# Side-chain changes in a nanobody modelled against a DUF4806 domain-containing protein

Target, a DUF4806 domain-containing protein from the melanogaster group (possibly a single domain): MEKRSERIRQRLRAAQLEENTKQAASNMALVNKVLLGGKAKNVPEDEAFPVSSDKDLVALELKISESEESKKRYIKAVTKLLKRNNLSKTIKSVMAEQLLCAYNISGRNGRKALKSFPQFFSVLIDCIGSLVGQQAAERALSHALGCVKNNANKKKKKTM

Starting nanobody, 121 residues: QVQLQESGGGLVQAGGSLRLSCTYSGQTSSIFAMGWFRQAPGKERETVATIFLGVGVTQYADAVKGRFTISRDNAKDTVYLEMNSLKPEDTAVYYCASALYGNLLSSYANWGQGTQVTVSS

Predicted starting complex, target first:
Amino acid sequence: MEKRSERIRQRLRAAQLEENTKQAASNMALVNKVLLGGKAKNVPEDEAFPVSSDKDLVALELKISESEESKKRYIKAVTKLLKRNNLSKTIKSVMAEQLLCAYNISGRNGRKALKSFPQFFSVLIDCIGSLVGQQAAERALSHALGCVKNNANKKKKKTM
Amino acid sequence: QVQLQESGGGLVQAGGSLRLSCTYSGQTSSIFAMGWFRQAPGKERETVATIFLGVGVTQYADAVKGRFTISRDNAKDTVYLEMNSLKPEDTAVYYCASALYGNLLSSYANWGQGTQVTVSS
Repeated sequence: MEKRSERIRQRLRAAQLEENTKQAASNMALVNKVLLGGKAKNVPEDEAFPVSSDKDLVALELKISESEESKKRYIKAVTKLLKRNNLSKTIKSVMAEQLLCAYNISGRNGRKALKSFPQFFSVLIDCIGSLVGQQAAERALSHALGCVKNNANKKKKKTM
Repeated sequence: QVQLQESGGGLVQAGGSLRLSCTYSGQTSSIFAMGWFRQAPGKERETVATIFLGVGVTQYADAVKGRFTISRDNAKDTVYLEMNSLKPEDTAVYYCASALYGNLLSSYANWGQGTQVTVSS
């Protein structure tokens, strides 16, 4: 009797775990359908860049979030685009210049925050960290963003 | 944990307007996006509108574009759905849901209890 009761309890726990797993997958599929406009877009990682809009950035965040394997593929793709000696130029291969100018890391001074996209931000920091060391990665990113904005301001003065 | 409370549903005549509210509380810093969903009797739950809280990007189902507006009031921790030009086919239970940040697709959508919207012809 006690062993039969324990088997029943184990089956109920297994059924609850399976239901929770199905509910979580269903919820994520619904969120992805909503966020991607109900159409699956399987863009290869090396063709996803540069991202050029806030909407594209949201879509990228969701793709990176799909799995650790997806995140690793994006790290590889972004690492191919970045170079230690020219980060301010090569970051424009990851995000379009006008998008880079709209963002900083923390969202200060009327700009949007890269940290609002924690998976994409983690990919950037991992890639830059492999080039300059993890402790310096956030500072190097901030510096590269500043350089992009300074160069964009010089271009605007020339075309005015 | 994130808790969601919908309000503002009711009975309205076709062509009328209604404003739904969803107040969220708890660990709200973990919320990536908020959305409104609806389910009519005998149908699958469908997306109505979403908003990404960090950057304010919105998306709408084709059936509601131009008629419905999703918005957020940060001071009140509330997301709204303003529904105009309502049609009988908009009749459904409307749910608010949140999508949370996470490292993997194990992030959950938390759901409210739903609020009934009935549009009479």

The site is largely helical. In the starting model, the nanobody's framework, CDR2 and CDR3 meet the target helix bearing Asn27, Met28, Val31, Val34 and Leu35, while its loops also reach target residues from Asp54 to Ser67 and from Ser116 to Gln119. Numbering is sequential along each chain and follows no antibody scheme.

All structures and binding outcomes here are computed, not measured. Each variant is built on the parent sequence, the best design up to that point, and compared with it.

## V57P+N103R+A109L

Binder Val57 in CDR2 rests against target Asp54. In CDR3, Asn103 grazes target Ser65 and Gln119, and Ala109 contacts target Asn27. Carrying V57P+N103R+A109L, the binder is predicted to bind less well than its parent. No reliable pose emerges, so contacts cannot explain the loss. Proline's backbone constraint or the added bulk in CDR3 could contribute.

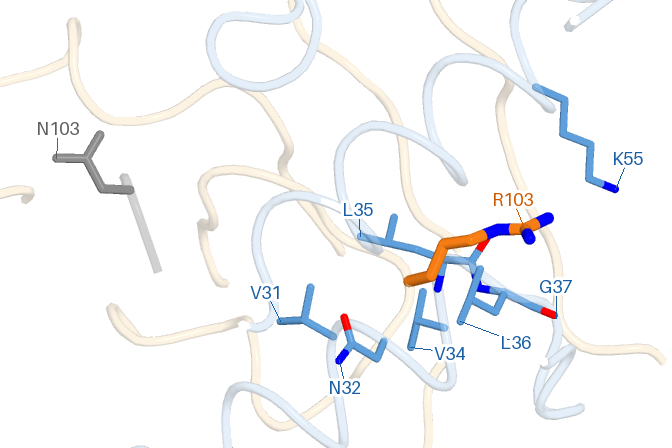
N103R, with the variant laid onto the parent's pose near target Val31, Val34 and Leu35, showing the old side chain in gray, the new in orange and target residues in blue. These views use one predicted model apiece and draw its polar contacts as dashes; the text follows the consensus of the predictions, so the two can differ.

## F52W+V57L

Both changes enlarge CDR2 side chains: Phe52 lies against target Leu35 and Val58, and Val57 against target Asp54. Given F52W+V57L, predicted binding drops. The model cannot place this variant with confidence, and crowding between the target helices is only a possible cause.

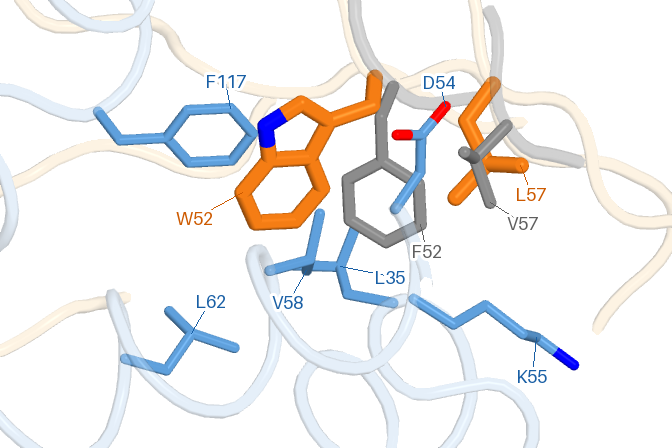
F52W+V57L beside target Leu35, Asp54 and Val58.

## L104V+L105Q

In CDR3, Leu104 contacts target Ser67. Leu105 lies against target Met28 and Ser65 and shares a backbone-to-backbone hydrogen bond with the latter. With L104V+L105Q engineered in, the binder is expected to be a looser partner. Its placement is uncertain, but shortening one leucine and making the other polar may remove useful nonpolar surface.

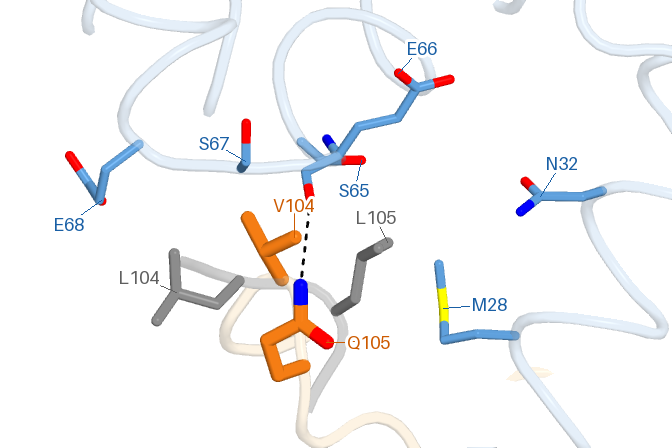
L104V+L105Q near target Met28, Ser65 and Ser67.

## F32H+Y101S+L105D

Phe32 in CDR1 meets target Glu61. Tyr101 in CDR3 contacts target Pro118 and hydrogen-bonds to the backbone of target Ser116, while Leu105 adjoins target Met28 and Ser65. The model indicates impaired binding for F32H+Y101S+L105D and settles on no dependable arrangement. All three replacements are more polar, and an aspartate could be costly to bury beside methionine.

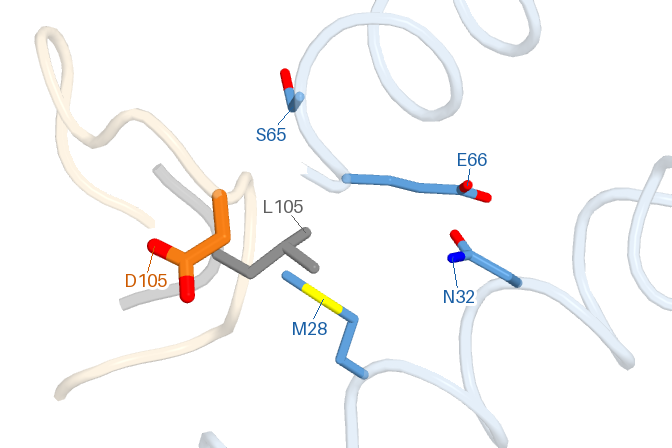
L105D near target Met28 and Ser65.

## F52L+G102Q

Binder Phe52 contacts target Leu35 and Val58, and the backbone of CDR3 Gly102 hydrogen-bonds to target Gln119. Computed binding with F52L+G102Q worsens. Without a trustworthy pose the cause stays open, although glutamine may restrict a loop shape that glycine allows.

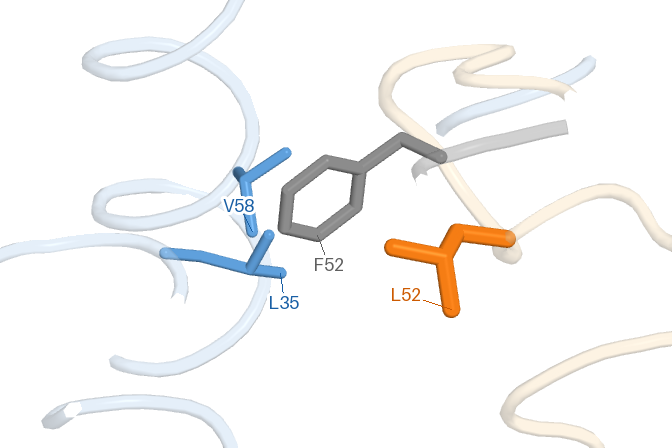
F52L beside target Leu35 and Val58.

## L104T+A109S

These changes put small hydroxyl-bearing residues in place of Leu104, which touches target Ser67, and Ala109, which touches target Asn27. Carrying L104T+A109S, the binder is impaired in predicted binding, and its position is poorly defined. Like valine earlier, threonine may offer too little surface at 104. The parent sequence remains the starting nanobody.

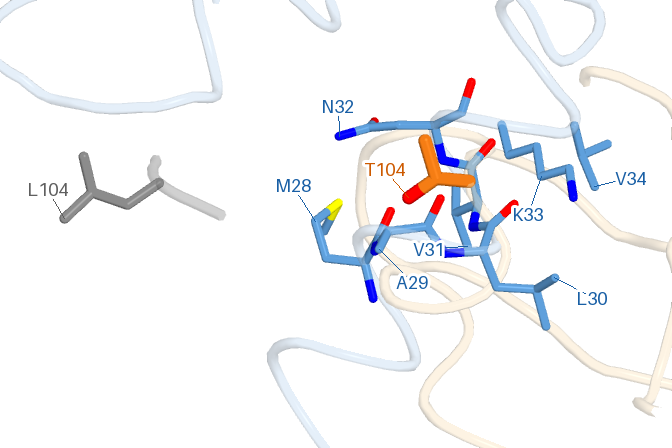
L104T, with the variant laid onto the parent's pose near target Met28, Val31 and Asn32.

## L104F+S106L

Binder Leu104 contacts target Ser67, whereas Ser106, also in CDR3, has no consistent partner. Given L104F+S106L, predicted binding rises, and this variant becomes the parent sequence.

Phe104 only brushes target Ser65, but Leu106 now lies against target Met28. That hydrophobic pairing plausibly helps, though the two changes are not tested apart. The gain comes despite losing the hydrogen bond from Tyr101 to target Ser116 and the contact of Ala109 with target Asn27.

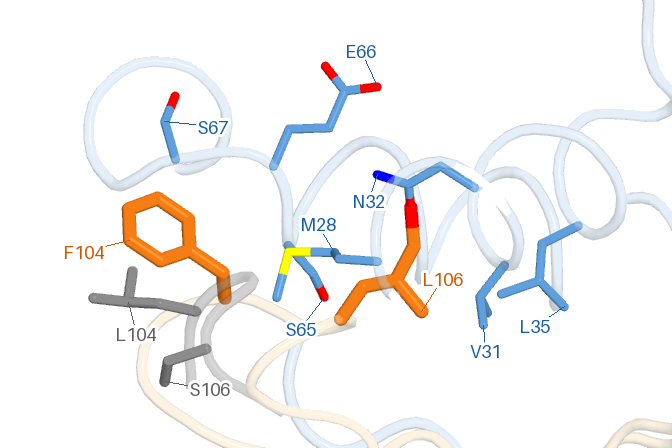
L104F+S106L near target Met28, Ser65 and Ser67.

## G54A+Q59T+Y101K

In CDR2, Gly54 skims target Ser116, and Gln59 both contacts target Leu35 and hydrogen-bonds to its backbone. Tyr101 rests on target Pro118. With G54A+Q59T+Y101K introduced, the binder is expected to be a tighter partner, and all three changes are carried forward.

The pose shifts. Thr59 meets target Leu30 and Val34, Ala54 still skims Ser116, and Lys101 keeps the Pro118 contact, presumably through its aliphatic stem. Binder Thr50 gains a hydrogen bond to target Asn27, binder Asp62 a salt bridge to target Lys33, and binder Trp111 a contact with target Gln23. The benefit may therefore lie in the overall reseating.

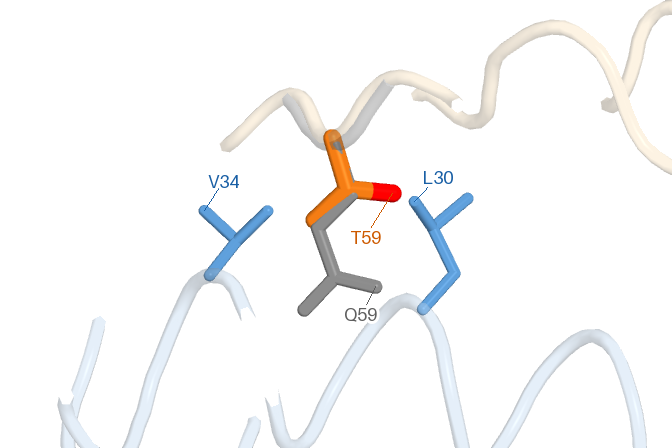
Q59T, with the previous binder laid onto the new pose beside target Leu30 and Val34.

## A54S+L106S

In the current parent, Ala54 and Leu106 make only glancing contact, with target Ser116 and Ala24 respectively. The model indicates severely impaired binding for A54S+L106S and finds no credible pose. Such light contacts do not explain so large a loss. Leu106 might also support the shape of CDR3.

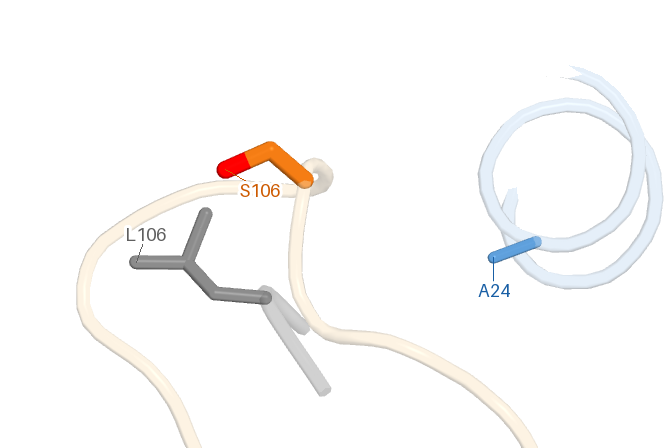
L106S near target Ala24.

## F32L+G102E+L106S

Binder Phe32 now lies against target Glu61 and Phe117, Gly102 bonds through its backbone to target Gln119, and Leu106 grazes target Ala24. Computed binding with F32L+G102E+L106S worsens sharply.

Leu32 merely brushes target Leu62 and Ser116, and neither Glu102 nor Ser106 holds a steady contact. The binder moves, gaining contacts with target Leu30 and Val34 but losing the hydrogen bond to target Asn27 and the salt bridge to target Lys33. Losing both the aromatic contacts and the backbone bond probably loosens the loops' hold.

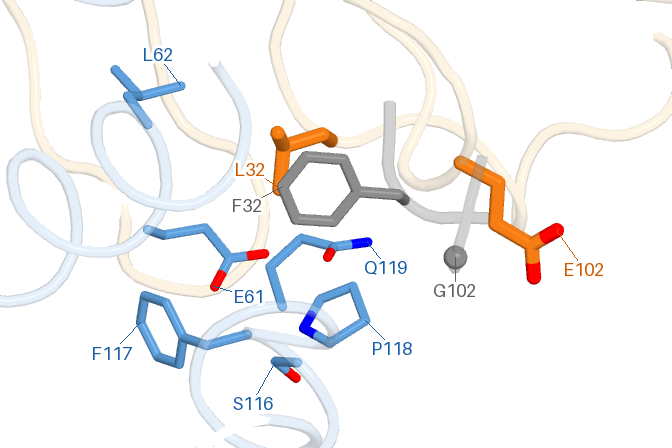
F32L+G102E near target Glu61, Leu62, Phe117 and Gln119.

## G102S+L106I

These conservative CDR3 changes replace Gly102, bonded to target Gln119, and Leu106, lightly touching target Ala24. Carrying G102S+L106I, the binder is predicted to be far weaker than its parent.

In a shifted pose, Ile106 reaches target Met28 and Leu62, but Ser102 retains only a faint contact with Gln119. The links to target Asn27 and Lys33 again disappear. Glutamine, glutamate and serine at 102 all accompany losses, suggesting a need for glycine, though none is tested alone.

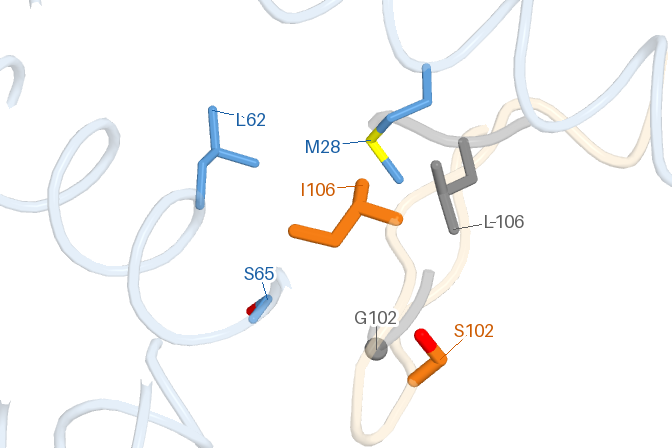
G102S+L106I, with the previous binder laid onto the new pose near target Met28, Leu62 and Ser65.

## F52V+N103V

Binder Phe52 spans target Val31, Val58 and Leu62, while Asn103 has no stable contact. Given F52V+N103V, predicted binding rises, and both valines enter the parent sequence.

Val52 keeps only the Val58 contact, and Val103 grazes target Ser65 and Gln119. As the pose adjusts, Thr59 gains target Leu35 and Phe104 gains target Ser65 and Ser67, while Thr50 and Trp111 release target Asn27 and Gln23. A compact residue at 52 may let other parts settle closer. The earlier leucine variant fared worse, but it also lacked Gly102.

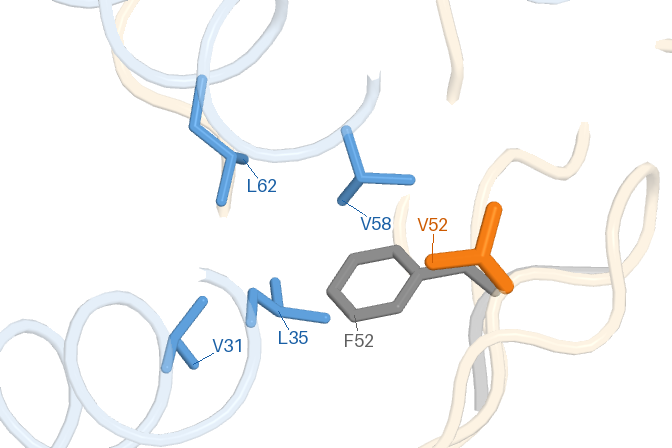
F52V among target Val31, Leu35, Val58 and Leu62.

## A99L+L105G+Y108F

In this parent's CDR3, Ala99 has no steady partner, Leu105 shares a backbone hydrogen bond with target Ser65, and Tyr108 contacts target Val31. With A99L+L105G+Y108F engineered in, the binder is expected to be a tighter partner, and the variant becomes the parent sequence.

The binder repositions. Leu99 lies against target Val31 and Leu35, Phe108 against target Val34, and the Gly105 backbone bonds to target Asn27. Phe32 gains target Leu35, and Thr50 and Thr59 hydrogen-bond to the backbone of target Val34 and Leu35, respectively. Phe104 leaves target Ser67 and Glu68. Better coverage of the hydrophobic helix face is a likely cause, with glycine perhaps allowing a turn that glutamine or aspartate would not.

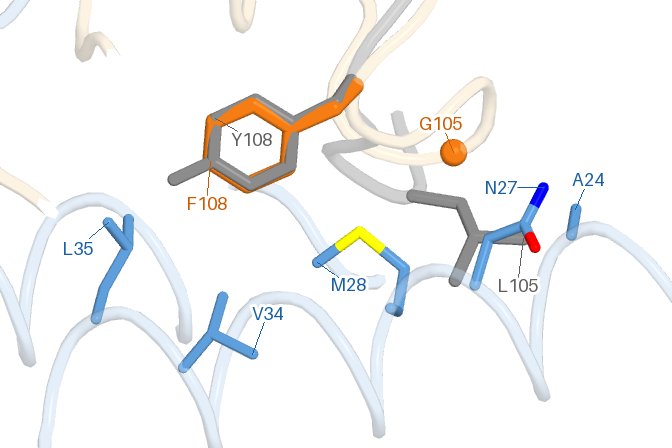
L105G+Y108F, with the previous binder laid onto the new pose near target Asn27, Met28 and Val34.

## S107P+F108V

In CDR3, Ser107 rests against target Asn27 and Phe108 against target Val34. The model indicates impaired binding for S107P+F108V, so neither change is kept.

Pro107 scarcely reaches Asn27, and Val108 contacts that residue instead of Val34. The pose shifts, and Thr50 and Thr59 lose their bonds to the target backbone. A stiffer loop with a shorter side chain may be unable to hold the previous seating.

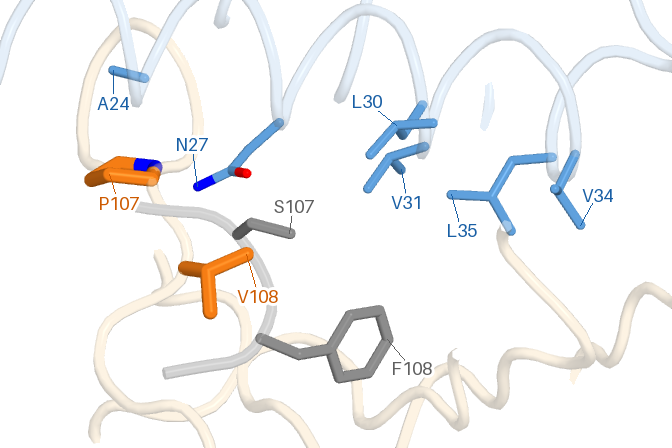
S107P+F108V near target Asn27, Val31 and Val34.

## V52S+F104Y

Each change introduces a hydroxyl: at Val52, which contacts target Val58, and at Phe104, which now sits among target Met28, Glu61, Leu62 and Ser65. Computed binding with V52S+F104Y worsens greatly.

Ser52 hardly touches Val58, and Tyr104 lies against a more polar stretch of the target, Ser65, Ser67, Glu68 and Lys71. The displaced binder loses the hydrogen bonds from Thr59 to target Leu35 and from Gly105 to target Asn27. Both original environments probably favor nonpolar groups.

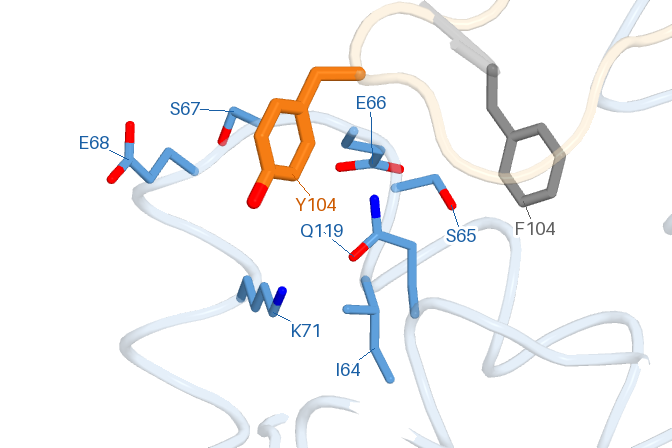
F104Y, with the previous binder laid onto the new pose near target Ser65, Ser67, Glu68 and Lys71.

## T50V+V52F+S107T

In CDR2, Thr50 contacts target Val34 and Leu35 and hydrogen-bonds to the Val34 backbone, while Val52 meets target Val58. Ser107 adjoins target Asn27. Carrying T50V+V52F+S107T, the binder is impaired in predicted binding.

Val50, lacking a hydroxyl, makes no lasting contact, and Thr107 only brushes target Ala24 and Asn27. Phe52 reaches target Val58 and Leu62, but in the altered pose Phe32 loses target Leu35 and Val58, and Leu99 loses target Val31. The restored ring may be displacing its neighbors.

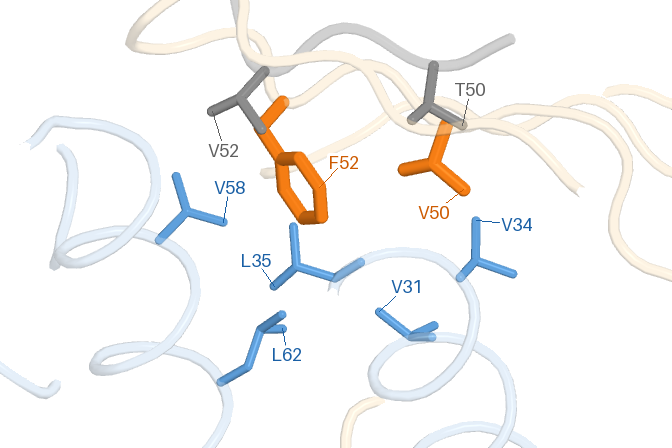
T50V+V52F near target Val34, Leu35, Val58 and Leu62.

## S107D+F108L

Binder Ser107 contacts target Asn27, and Phe108 contacts target Val34. Given S107D+F108L, predicted binding drops steeply, and the parent sequence stands.

Neither new residue stays in touch with the target. The pose moves, and although Val103 gains a backbone bond to target Gln119, Thr59 loses its bond to target Leu35. Leucine, like valine, may lack the ring's reach, and aspartate may prefer solvent to this surface.

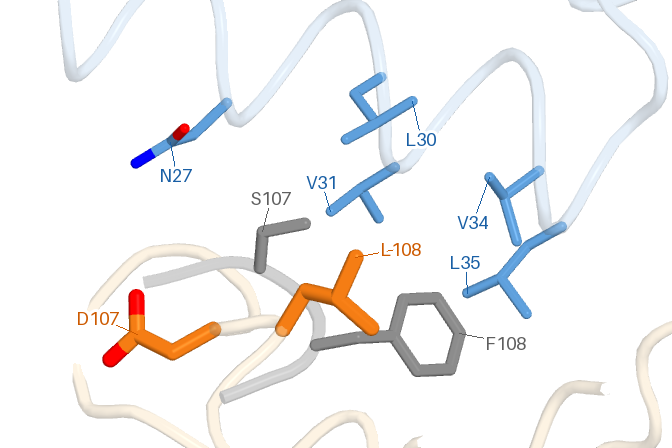
S107D+F108L near target Asn27, Val31 and Val34.

## The best design and what the predictions favor

The best design overall carries F52V+G54A+Q59T+A99L+Y101K+N103V+L104F+L105G+S106L+Y108F. It is predicted to bind far better than the starting nanobody, with a confidently modelled interface.

Final sequence: QVQLQESGGGLVQAGGSLRLSCTYSGQTSSIFAMGWFRQAPGKERETVATIVLAVGVTTYADAVKGRFTISRDNAKDTVYLEMNSLKPEDTAVYYCASLLKGVFGLSFANWGQGTQVTVSS

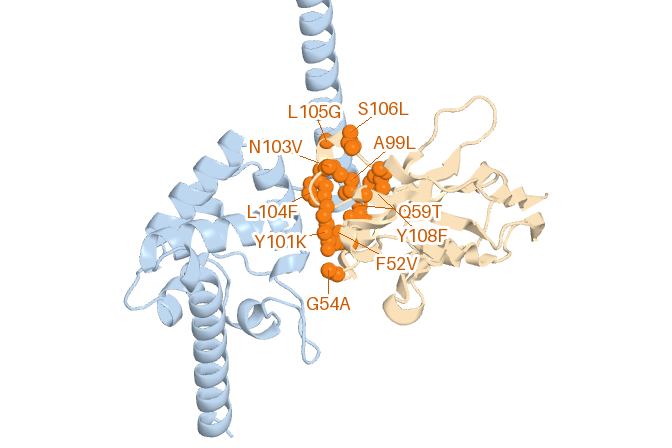
The final complex, with the target pale blue, the binder pale orange and side chains that differ from the start as orange spheres.

Every variant combines changes, so preferences at single positions are inferences. The predictions favor nonpolar coverage of target Val31, Val34 and Leu35, supplied by binder Leu99, Phe108 and Phe32, the last also reaching target Val58, Glu61 and Phe117. They favor phenylalanine at 104 against target Met28 and Leu62, and compact valines at 52 and 57 against target Val58.

Small residues provide the polar anchors. Binder Thr50 and Thr59 bond to the target backbone at Val34 and Leu35, while Gly105 and Ser107 meet target Asn27. Gly102 and Leu106 appear worth keeping despite lacking firm contacts in the final model.

The predictions argue against hydroxyls at 52 and 104, smaller side chains at 32 and 108, acidic residues at 102, 105 and 107, and proline at 57 or 107. They also caution against judging a change by its own contacts, since it can reseat the whole binder and break hydrogen bonds elsewhere.